# Tuning a helical minibinder against a Flavobacterium DUF4468 protein

The starting design was an 85-residue helical minibinder, modelled against a DUF4468 domain-containing protein from Flavobacterium.

Starting binder: MSAEELAELEERANELRKMLLILVAKLKATTDPEKREKYRELIQRIEEALGLFMRLIRRPGKGWEEELKILSEEFEELREEVKKQ

Target, possibly one domain of the full protein: MKNLIPLCCFFLSISAFSQSSESMKVASKKFYEANYLMDFEGIVSLLHPETVKSIGKDLMLEKLDKYYGNDEYRLREQLETLPFQYGVIKKIEGKSFCVITFRNPLRYFFETKLTTETSAEKATWLKQITKSKDVTFEPKRNSFNVRRTTTYVAVIDETTNNEWKFFNLDDANQLASFQAIFSESIKKQLGL

Here is the predicted structure of the unmutated complex.
Amino acid sequence: MKNLIPLCCFFLSISAFSQSSESMKVASKKFYEANYLMDFEGIVSLLHPETVKSIGKDLMLEKLDKYYGNDEYRLREQLETLPFQYGVIKKIEGKSFCVITFRNPLRYFFETKLTTETSAEKATWLKQITKSKDVTFEPKRNSFNVRRTTTYVAVIDETTNNEWKFFNLDDANQLASFQAIFSESIKKQLGL
Amino acid sequence: MSAEELAELEERANELRKMLLILVAKLKATTDPEKREKYRELIQRIEEALGLFMRLIRRPGKGWEEELKILSEEFEELREEVKKQ
Repeated sequence: MKNLIPLCCFFLSISAFSQSSESMKVASKKFYEANYLMDFEGIVSLLHPETVKSIGKDLMLEKLDKYYGNDEYRLREQLETLPFQYGVIKKIEGKSFCVITFRNPLRYFFETKLTTETSAEKATWLKQITKSKDVTFEPKRNSFNVRRTTTYVAVIDETTNNEWKFFNLDDANQLASFQAIFSESIKKQLGL
Repeated sequence: MSAEELAELEERANELRKMLLILVAKLKATTDPEKREKYRELIQRIEEALGLFMRLIRRPGKGWEEELKILSEEFEELREEVKKQ
């Protein structure tokens, strides 16, 4: 019992670091890295627990696989030193949130050889779904380079075991999950 | 494709991920323009290989045996190139 004060300080230090700006930045880089590597198990481990619970782990892995590839195209993130823009960590209803944005370089490799006409159609479609004007066709690789704004939301709440967990709002399944889990008041305060 | 073949492909995909992390660390650590361009070129090749391995694992087509042969040759070439770095 004579070490109780050092133990309490130790626990407080761990809690403060786990919710610190530094721990959030480390976690967000790990989340980006898991997405870049198509490490689907790693992605699932970093998603908000309610997302995984409501969708189910097996279905979530299947949805991640389809996000990165289908019968028409393969999607790849390009690993570079990206200047993440970190929002202020906000405490709302006892939960901690951080909105993270960055210009994400992506590549879409099409499975069927595109003609001049079909590449123009796909470029228009990519501009629409990514909300980006930065779409360039590479005929030699049958692919498009796309730079879009990607938004992550980092969360610590009662379900996350004092760890930062994430949503990638570019993924419609993760966006819908975020909208289902958190109130309109929280979304408004985050500017989402 | 057998469970043993799938497990081997998953291990090769993991090796490609490790190679990517090695090269990204090297790219961040150097300012030499010649080395940076070489690392970017290798990174691009490994990213393409990983994507094709993932497609083979998740959605093998009828020609998967020939695709695997081609990918295995690229995999070994990339492994040797990364060792030189």

All structures and binding changes described here were predicted by computation, and none was observed in an experiment.

The binder lay against the target with its first two helices. On helix 1, Arg17, Leu20 and Leu21 gathered around target Leu37, while Val24 met target Leu79. On helix 2, Gln44 and Glu47 hydrogen-bonded to target Arg141 and Tyr36, respectively, and Leu50 and Met54 covered target Met38. Arg58 and the adjoining loop residue Arg59 formed salt bridges with target Asp65.

Each variant was made from, and compared with, the best design so far, called the parent. All substitutions were in the binder.

## 1. Leu21Ser + Leu50Val + Arg59Gln

The binder was modified through Leu21Ser + Leu50Val + Arg59Gln, and its predicted affinity fell sharply. Leu21 had rested on target Glu33 and Leu37, Leu50 on target Met38, and Arg59 had paired with target Asp65. The variant could not be placed reliably. Trimming nonpolar surface while removing a charge probably hurt, but the effects could not be separated. The starting design remained the parent.

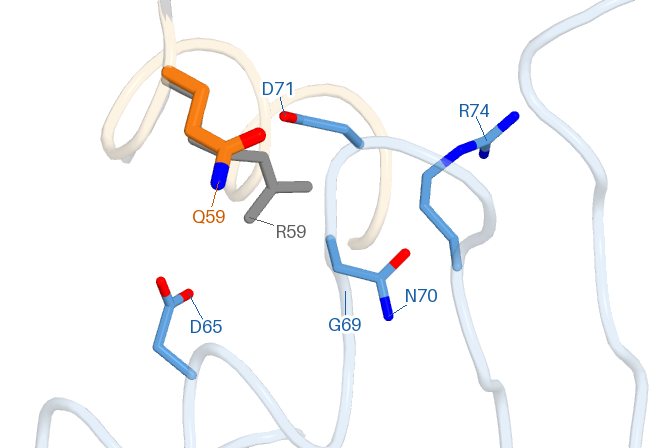
Arg59Gln near target Asp65, Gly69 and Arg74, with the variant laid onto the parent's pose, the old side chain gray, the new one orange and target residues blue. Dashes in these pictures mark polar contacts in a single prediction; the text counts only contacts that most of the models share.

## 2. Met54Trp

Met54Trp made the binder's modelled binding much worse. On helix 2, methionine had lain against target Met38 and Phe40. Tryptophan kept Phe40 and added a hydrogen bond to target Asp65, but lost Met38. The large, rigid ring probably fitted this patch less well than a flexible chain, and it was not kept.

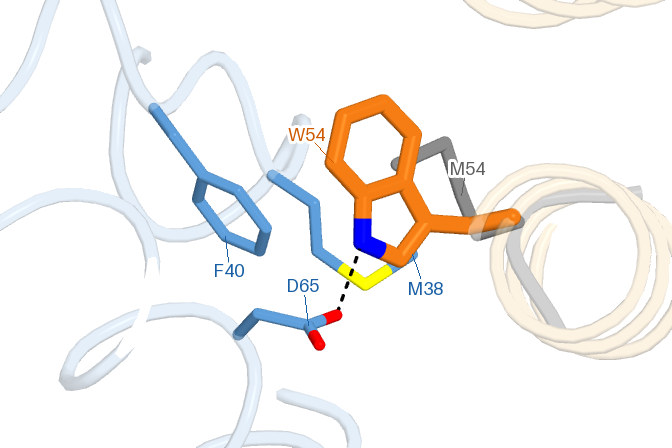
Met54Trp with target Met38, Phe40 and Asp65.

## 3. Leu21Phe + Glu47Asp + Glu48Ala

For Leu21Phe + Glu47Asp + Glu48Ala, predicted binding deteriorated greatly relative to the parent. Glu48 had only grazed target Phe109 and Arg141, whereas Glu47 had hydrogen-bonded to target Tyr36. The shorter aspartate may have fallen out of reach, or phenylalanine may have crowded target Leu37. No dependable arrangement emerged to test either idea, and the parent stayed.

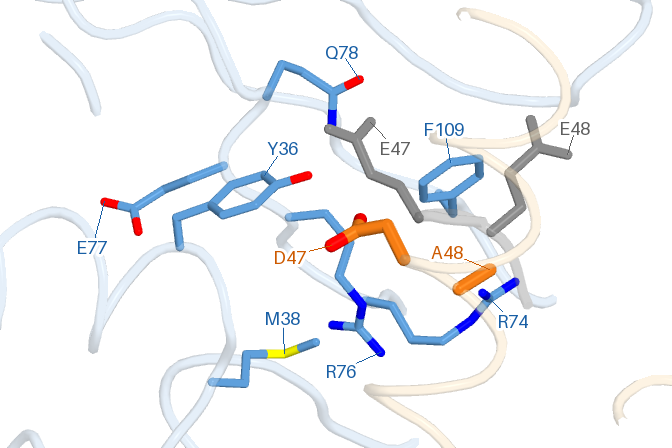
Glu47Asp + Glu48Ala near target Tyr36, Arg76 and Phe109.

## 4. Arg17Lys + Glu47Pro + Arg58Leu

Adding Arg17Lys + Glu47Pro + Arg58Leu was expected to make binding far weaker. The complex was too uncertain to assign contacts. Chemically, proline could not replace the glutamate's hydrogen bond to target Tyr36 and may have distorted helix 2, while leucine could not form a salt bridge with target Asp65. The set was discarded.

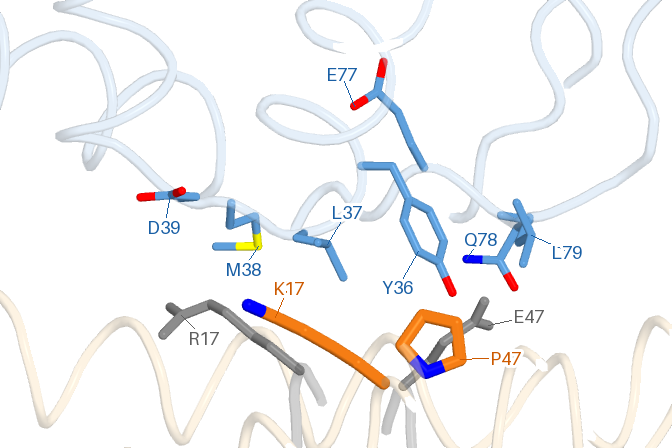
Glu47Pro + Arg17Lys near target Tyr36, Leu37 and Met38.

## 5. Arg17Leu + Lys28Ala + Leu50Ile

With Arg17Leu + Lys28Ala + Leu50Ile introduced, computed affinity fell steeply. Arg17 had hydrogen-bonded to the backbone of target Leu37 and Met38, which a leucine side chain cannot do. Lys28 had merely brushed target Thr81, and isoleucine changed the shape facing target Met38. Losing the arginine was a plausible cause, though no trustworthy placement supported it. The parent was retained.

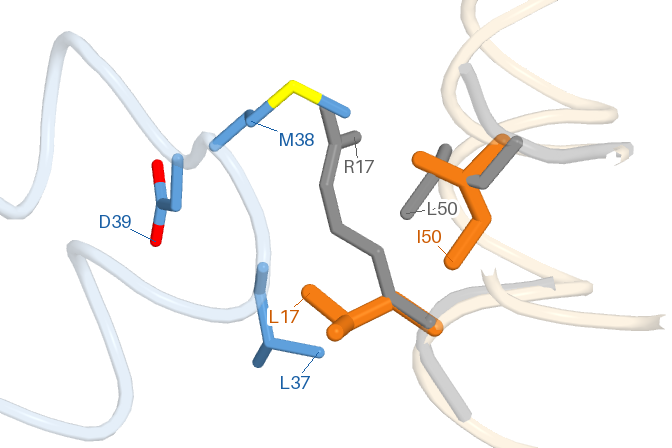
Arg17Leu + Leu50Ile laid onto the parent's pose, with target Leu37, Met38 and Asp39.

## 6. Leu21Ile + Leu52Ile + Arg59Ile

With Leu21Ile + Leu52Ile + Arg59Ile in place, the target was predicted to be engaged far worse than by the parent. Ile21 kept target Leu37 but lost Glu33. Ile52 no longer reached target Arg74, and Ile59 gave up both the salt bridge to target Asp65 and the contact with Gly69. Even swapping leucine for its isomer could apparently alter packing, although no substitution could be blamed alone. None was kept.

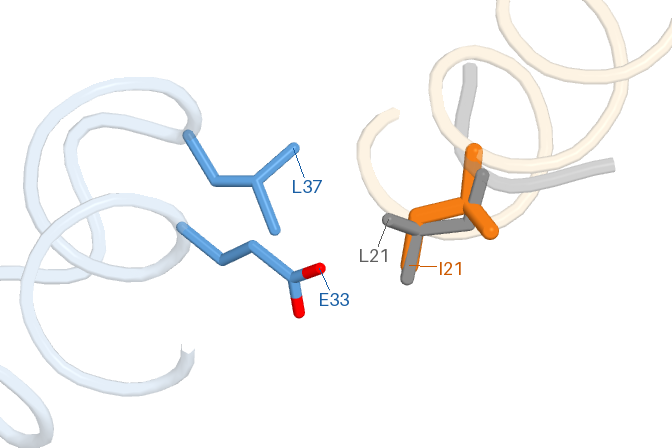
Leu21Ile with target Glu33 and Leu37.

## 7. Leu50Phe + Met54Phe + Arg59His

The binder was altered through Leu50Phe + Met54Phe + Arg59His, and its modelled affinity dropped heavily. Leu50 and Met54, a helical turn apart, had shared target Met38. Neighbouring rings may have crowded that spot, and mostly neutral histidine was probably a poor partner for target Asp65. The variant's position was unresolved, and the parent stood.

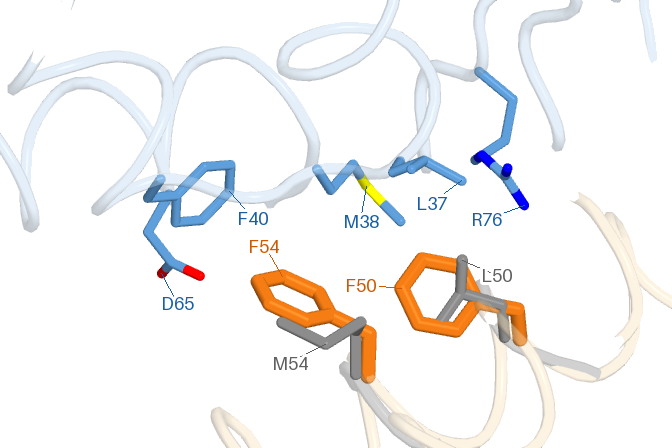
Met54Phe + Leu50Phe near target Leu37, Met38 and Phe40.

## 8. Leu50Phe

Leu50Phe alone made predicted binding worse. The ring kept target Met38 and added Leu37. Elsewhere, binder Ile43 met target Leu79, Arg55 leaned on target Arg74, and Arg59 hydrogen-bonded to the backbone of target Gly69. However, binder Leu20 lost target Tyr36. That loss may have outweighed the gains, but the contacts gave no clear explanation. Leucine stayed.

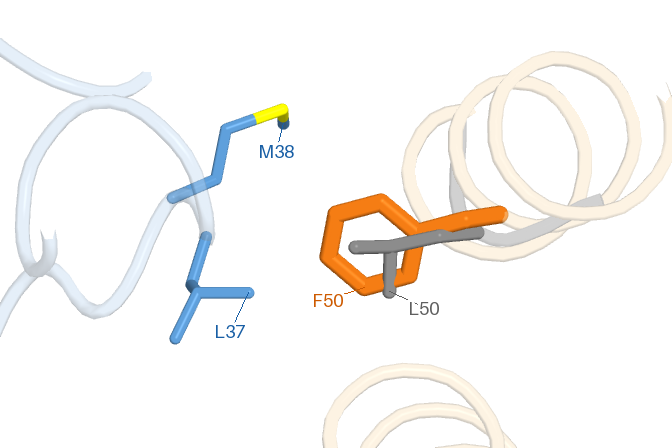
Leu50Phe with target Leu37 and Met38.

## 9. Arg59Leu

For Arg59Leu, computed binding deteriorated relative to the parent. The loop arginine had formed a salt bridge with target Asp65 and rested against Gly69, whereas leucine only skimmed Asp65. A shorter, uncharged side chain seemed to offer this acidic site little, so arginine was retained.

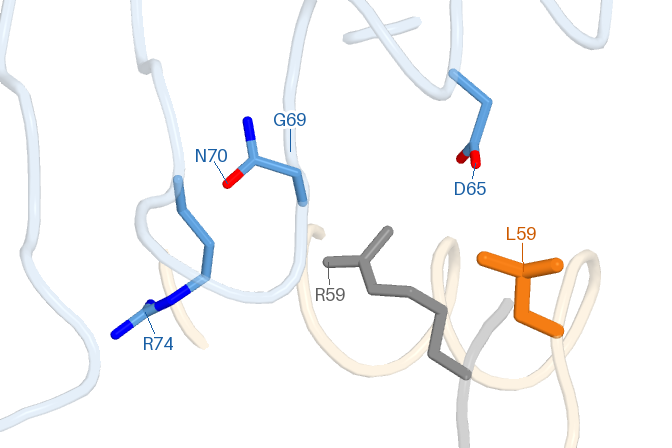
Arg59Leu near target Asp65, Gly69 and Arg74.

## 10. Arg17Trp

Adding Arg17Trp was expected to weaken binding greatly. Arginine's flexible chain had carried hydrogen-bond donors from helix 1 to the backbone of target Leu37 and Met38. Bulky tryptophan, with fewer donors, probably could not copy that geometry. No credible binding mode was found, and the parent was unchanged.

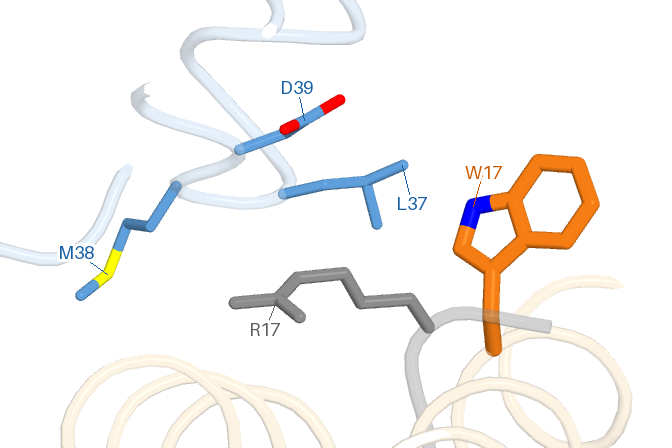
Arg17Trp with target Leu37, Met38 and Asp39.

## 11. Arg55Glu + Arg58Phe + Lys69Arg

With Arg55Glu + Arg58Phe + Lys69Arg introduced, predicted affinity fell a long way. Arg55 had sat near the like-charged target Arg74 but also formed a salt bridge with target Glu111, so reversing its charge may have exchanged one repulsion for another. Phe58 removed a charge facing target Asp65, while Lys69, on helix 3, had made no lasting target contact. With the new complex uncertain, the cause remained open, and the set was dropped.

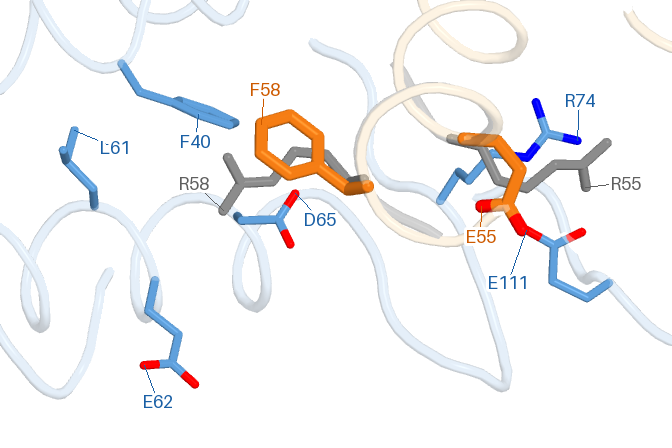
Arg55Glu + Arg58Phe laid onto the parent's pose, near target Phe40, Asp65, Arg74 and Glu111.

## 12. Leu21Asp + Glu48Ile + Leu50Arg

With Leu21Asp + Glu48Ile + Leu50Arg in place, modelled engagement of the target was much poorer than the parent's. Charged residues replaced the leucines covering target Leu37 and Met38, and the peripheral Glu48 became nonpolar. The cost of burying charge against a hydrophobic patch was a likely contributor, although the variant could not be positioned with confidence. The parent remained.

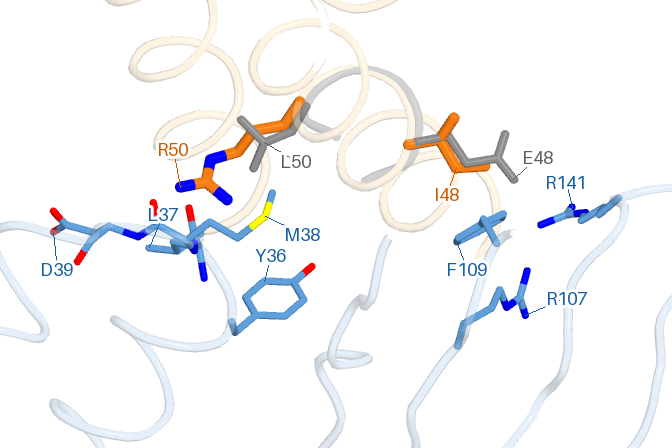
Glu48Ile + Leu50Arg laid onto the parent's pose, near target Leu37, Met38, Phe109 and Arg141.

## 13. Arg58Gln

The binder was modified through Arg58Gln, and its predicted affinity fell. Glutamine still lay against target Asp65, but the salt bridge was gone. It apparently surrendered an attraction without supplying anything in return, and was not carried forward.

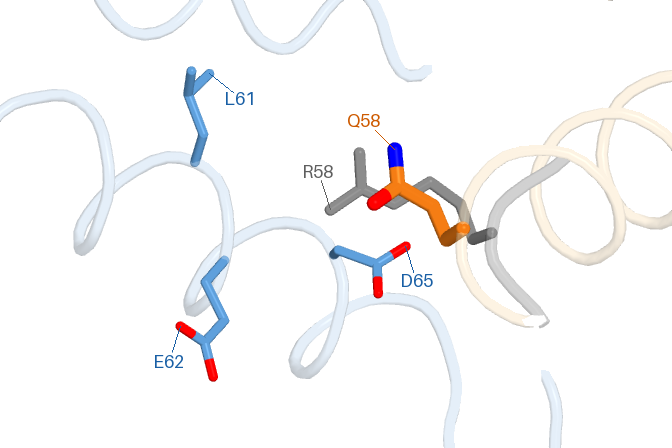
Arg58Gln with target Leu61, Glu62 and Asp65.

## 14. Val24His

Val24His made the binder's computed binding better. On helix 1, valine had touched only target Leu79. Histidine kept that contact, settled against target Tyr36 and hydrogen-bonded to it. A flat ring with polar nitrogens probably suited tyrosine, which is likewise both aromatic and polar. This variant became the parent.

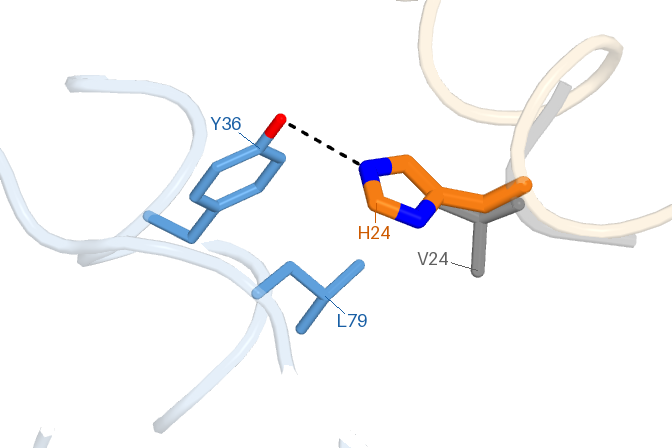
Val24His with target Tyr36 and Leu79.

## 15. Arg59Lys

For Arg59Lys, predicted binding deteriorated severely relative to the new parent. Arg59 had still paired with target Asp65, and the lysine variant had no reliable placement. Positive charge alone thus seemed insufficient, perhaps because the site needed arginine's reach and forked hydrogen-bonding group. The Val24His parent was kept.

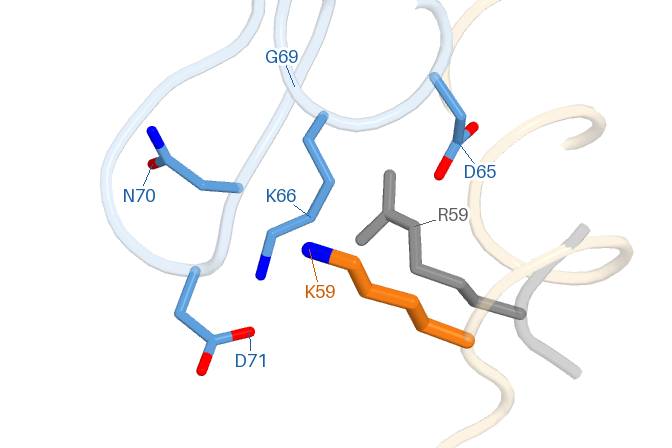
Arg59Lys near target Asp65, Lys66 and Gly69.

## 16. Glu15Gln + Leu52Gly + Arg58Phe

Adding Glu15Gln + Leu52Gly + Arg58Phe was expected to make binding tighter. Binder positions 15 and 52 had no persistent target contact in either this parent or the variant. Arg58 had by now been touching target Asp65 without a salt bridge. Phenylalanine kept that contact and added target Phe40 and Leu61, although binder Leu50 lost a contact with target Leu37.

The new hydrophobic packing was the likeliest source of the gain, but Arg58Phe was never tried alone, and it had also been part of the much poorer variant 11. All three substitutions passed into the new parent.

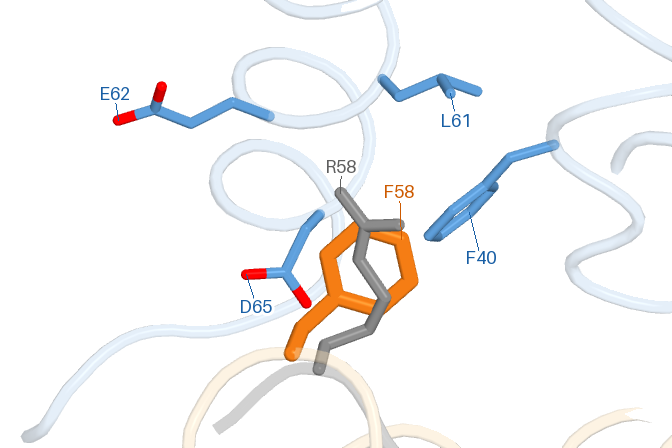
Arg58Phe with target Phe40, Leu61, Glu62 and Asp65.

## 17. Leu9Ser

With Leu9Ser introduced, modelled affinity fell sharply. Neither residue at this helix 1 position made sustained contact with the target, yet the binder shifted and its Leu50 lost target Met38. Leucine may have supported the helical bundle in a way that small, polar serine could not. The substitution was discarded.

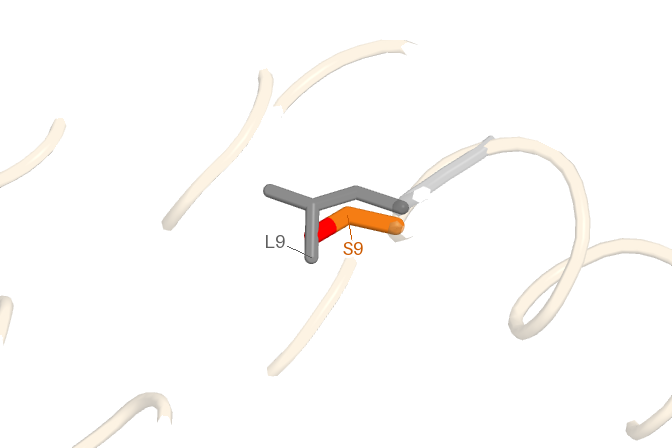
Leu9Ser with the parent laid onto the new pose and no target residue close enough to be drawn.

## The final design

The best design was variant 16, which carried Glu15Gln + Val24His + Leu52Gly + Arg58Phe. It had a confidently modelled interface and was predicted to bind far better than the start.

Final binder: MSAEELAELEERANQLRKMLLILHAKLKATTDPEKREKYRELIQRIEEALGGFMRLIFRPGKGWEEELKILSEEFEELREEVKKQ

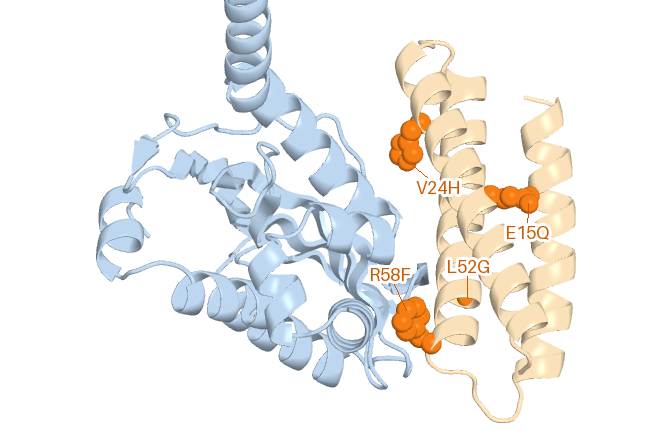
The whole final complex, with the target pale blue, the binder pale orange and side chains that differ from the start as orange spheres.

## What this target wants from a binder

The predictions favored a binder built around target Tyr36, Leu37, Met38 and Phe40. Leucines at binder positions 20, 21 and 50 and methionine at 54 covered this patch. Polar groups complemented them, with Arg17 hydrogen-bonding to the target backbone, and His24 and Glu47 to target Tyr36. Near target Asp65, the predictions favored arginine at binder position 59 and, less certainly, phenylalanine at 58 to reach target Phe40 and Leu61.

They disfavored the larger rings tried at binder positions 17, 50 and 54, glutamine at 58, and leucine or even lysine at 59. Combined substitutions also cautioned against polar or charged residues at 21 and 50. Away from the interface, they favored keeping binder Leu9, probably because it helped hold the contacting helices in place.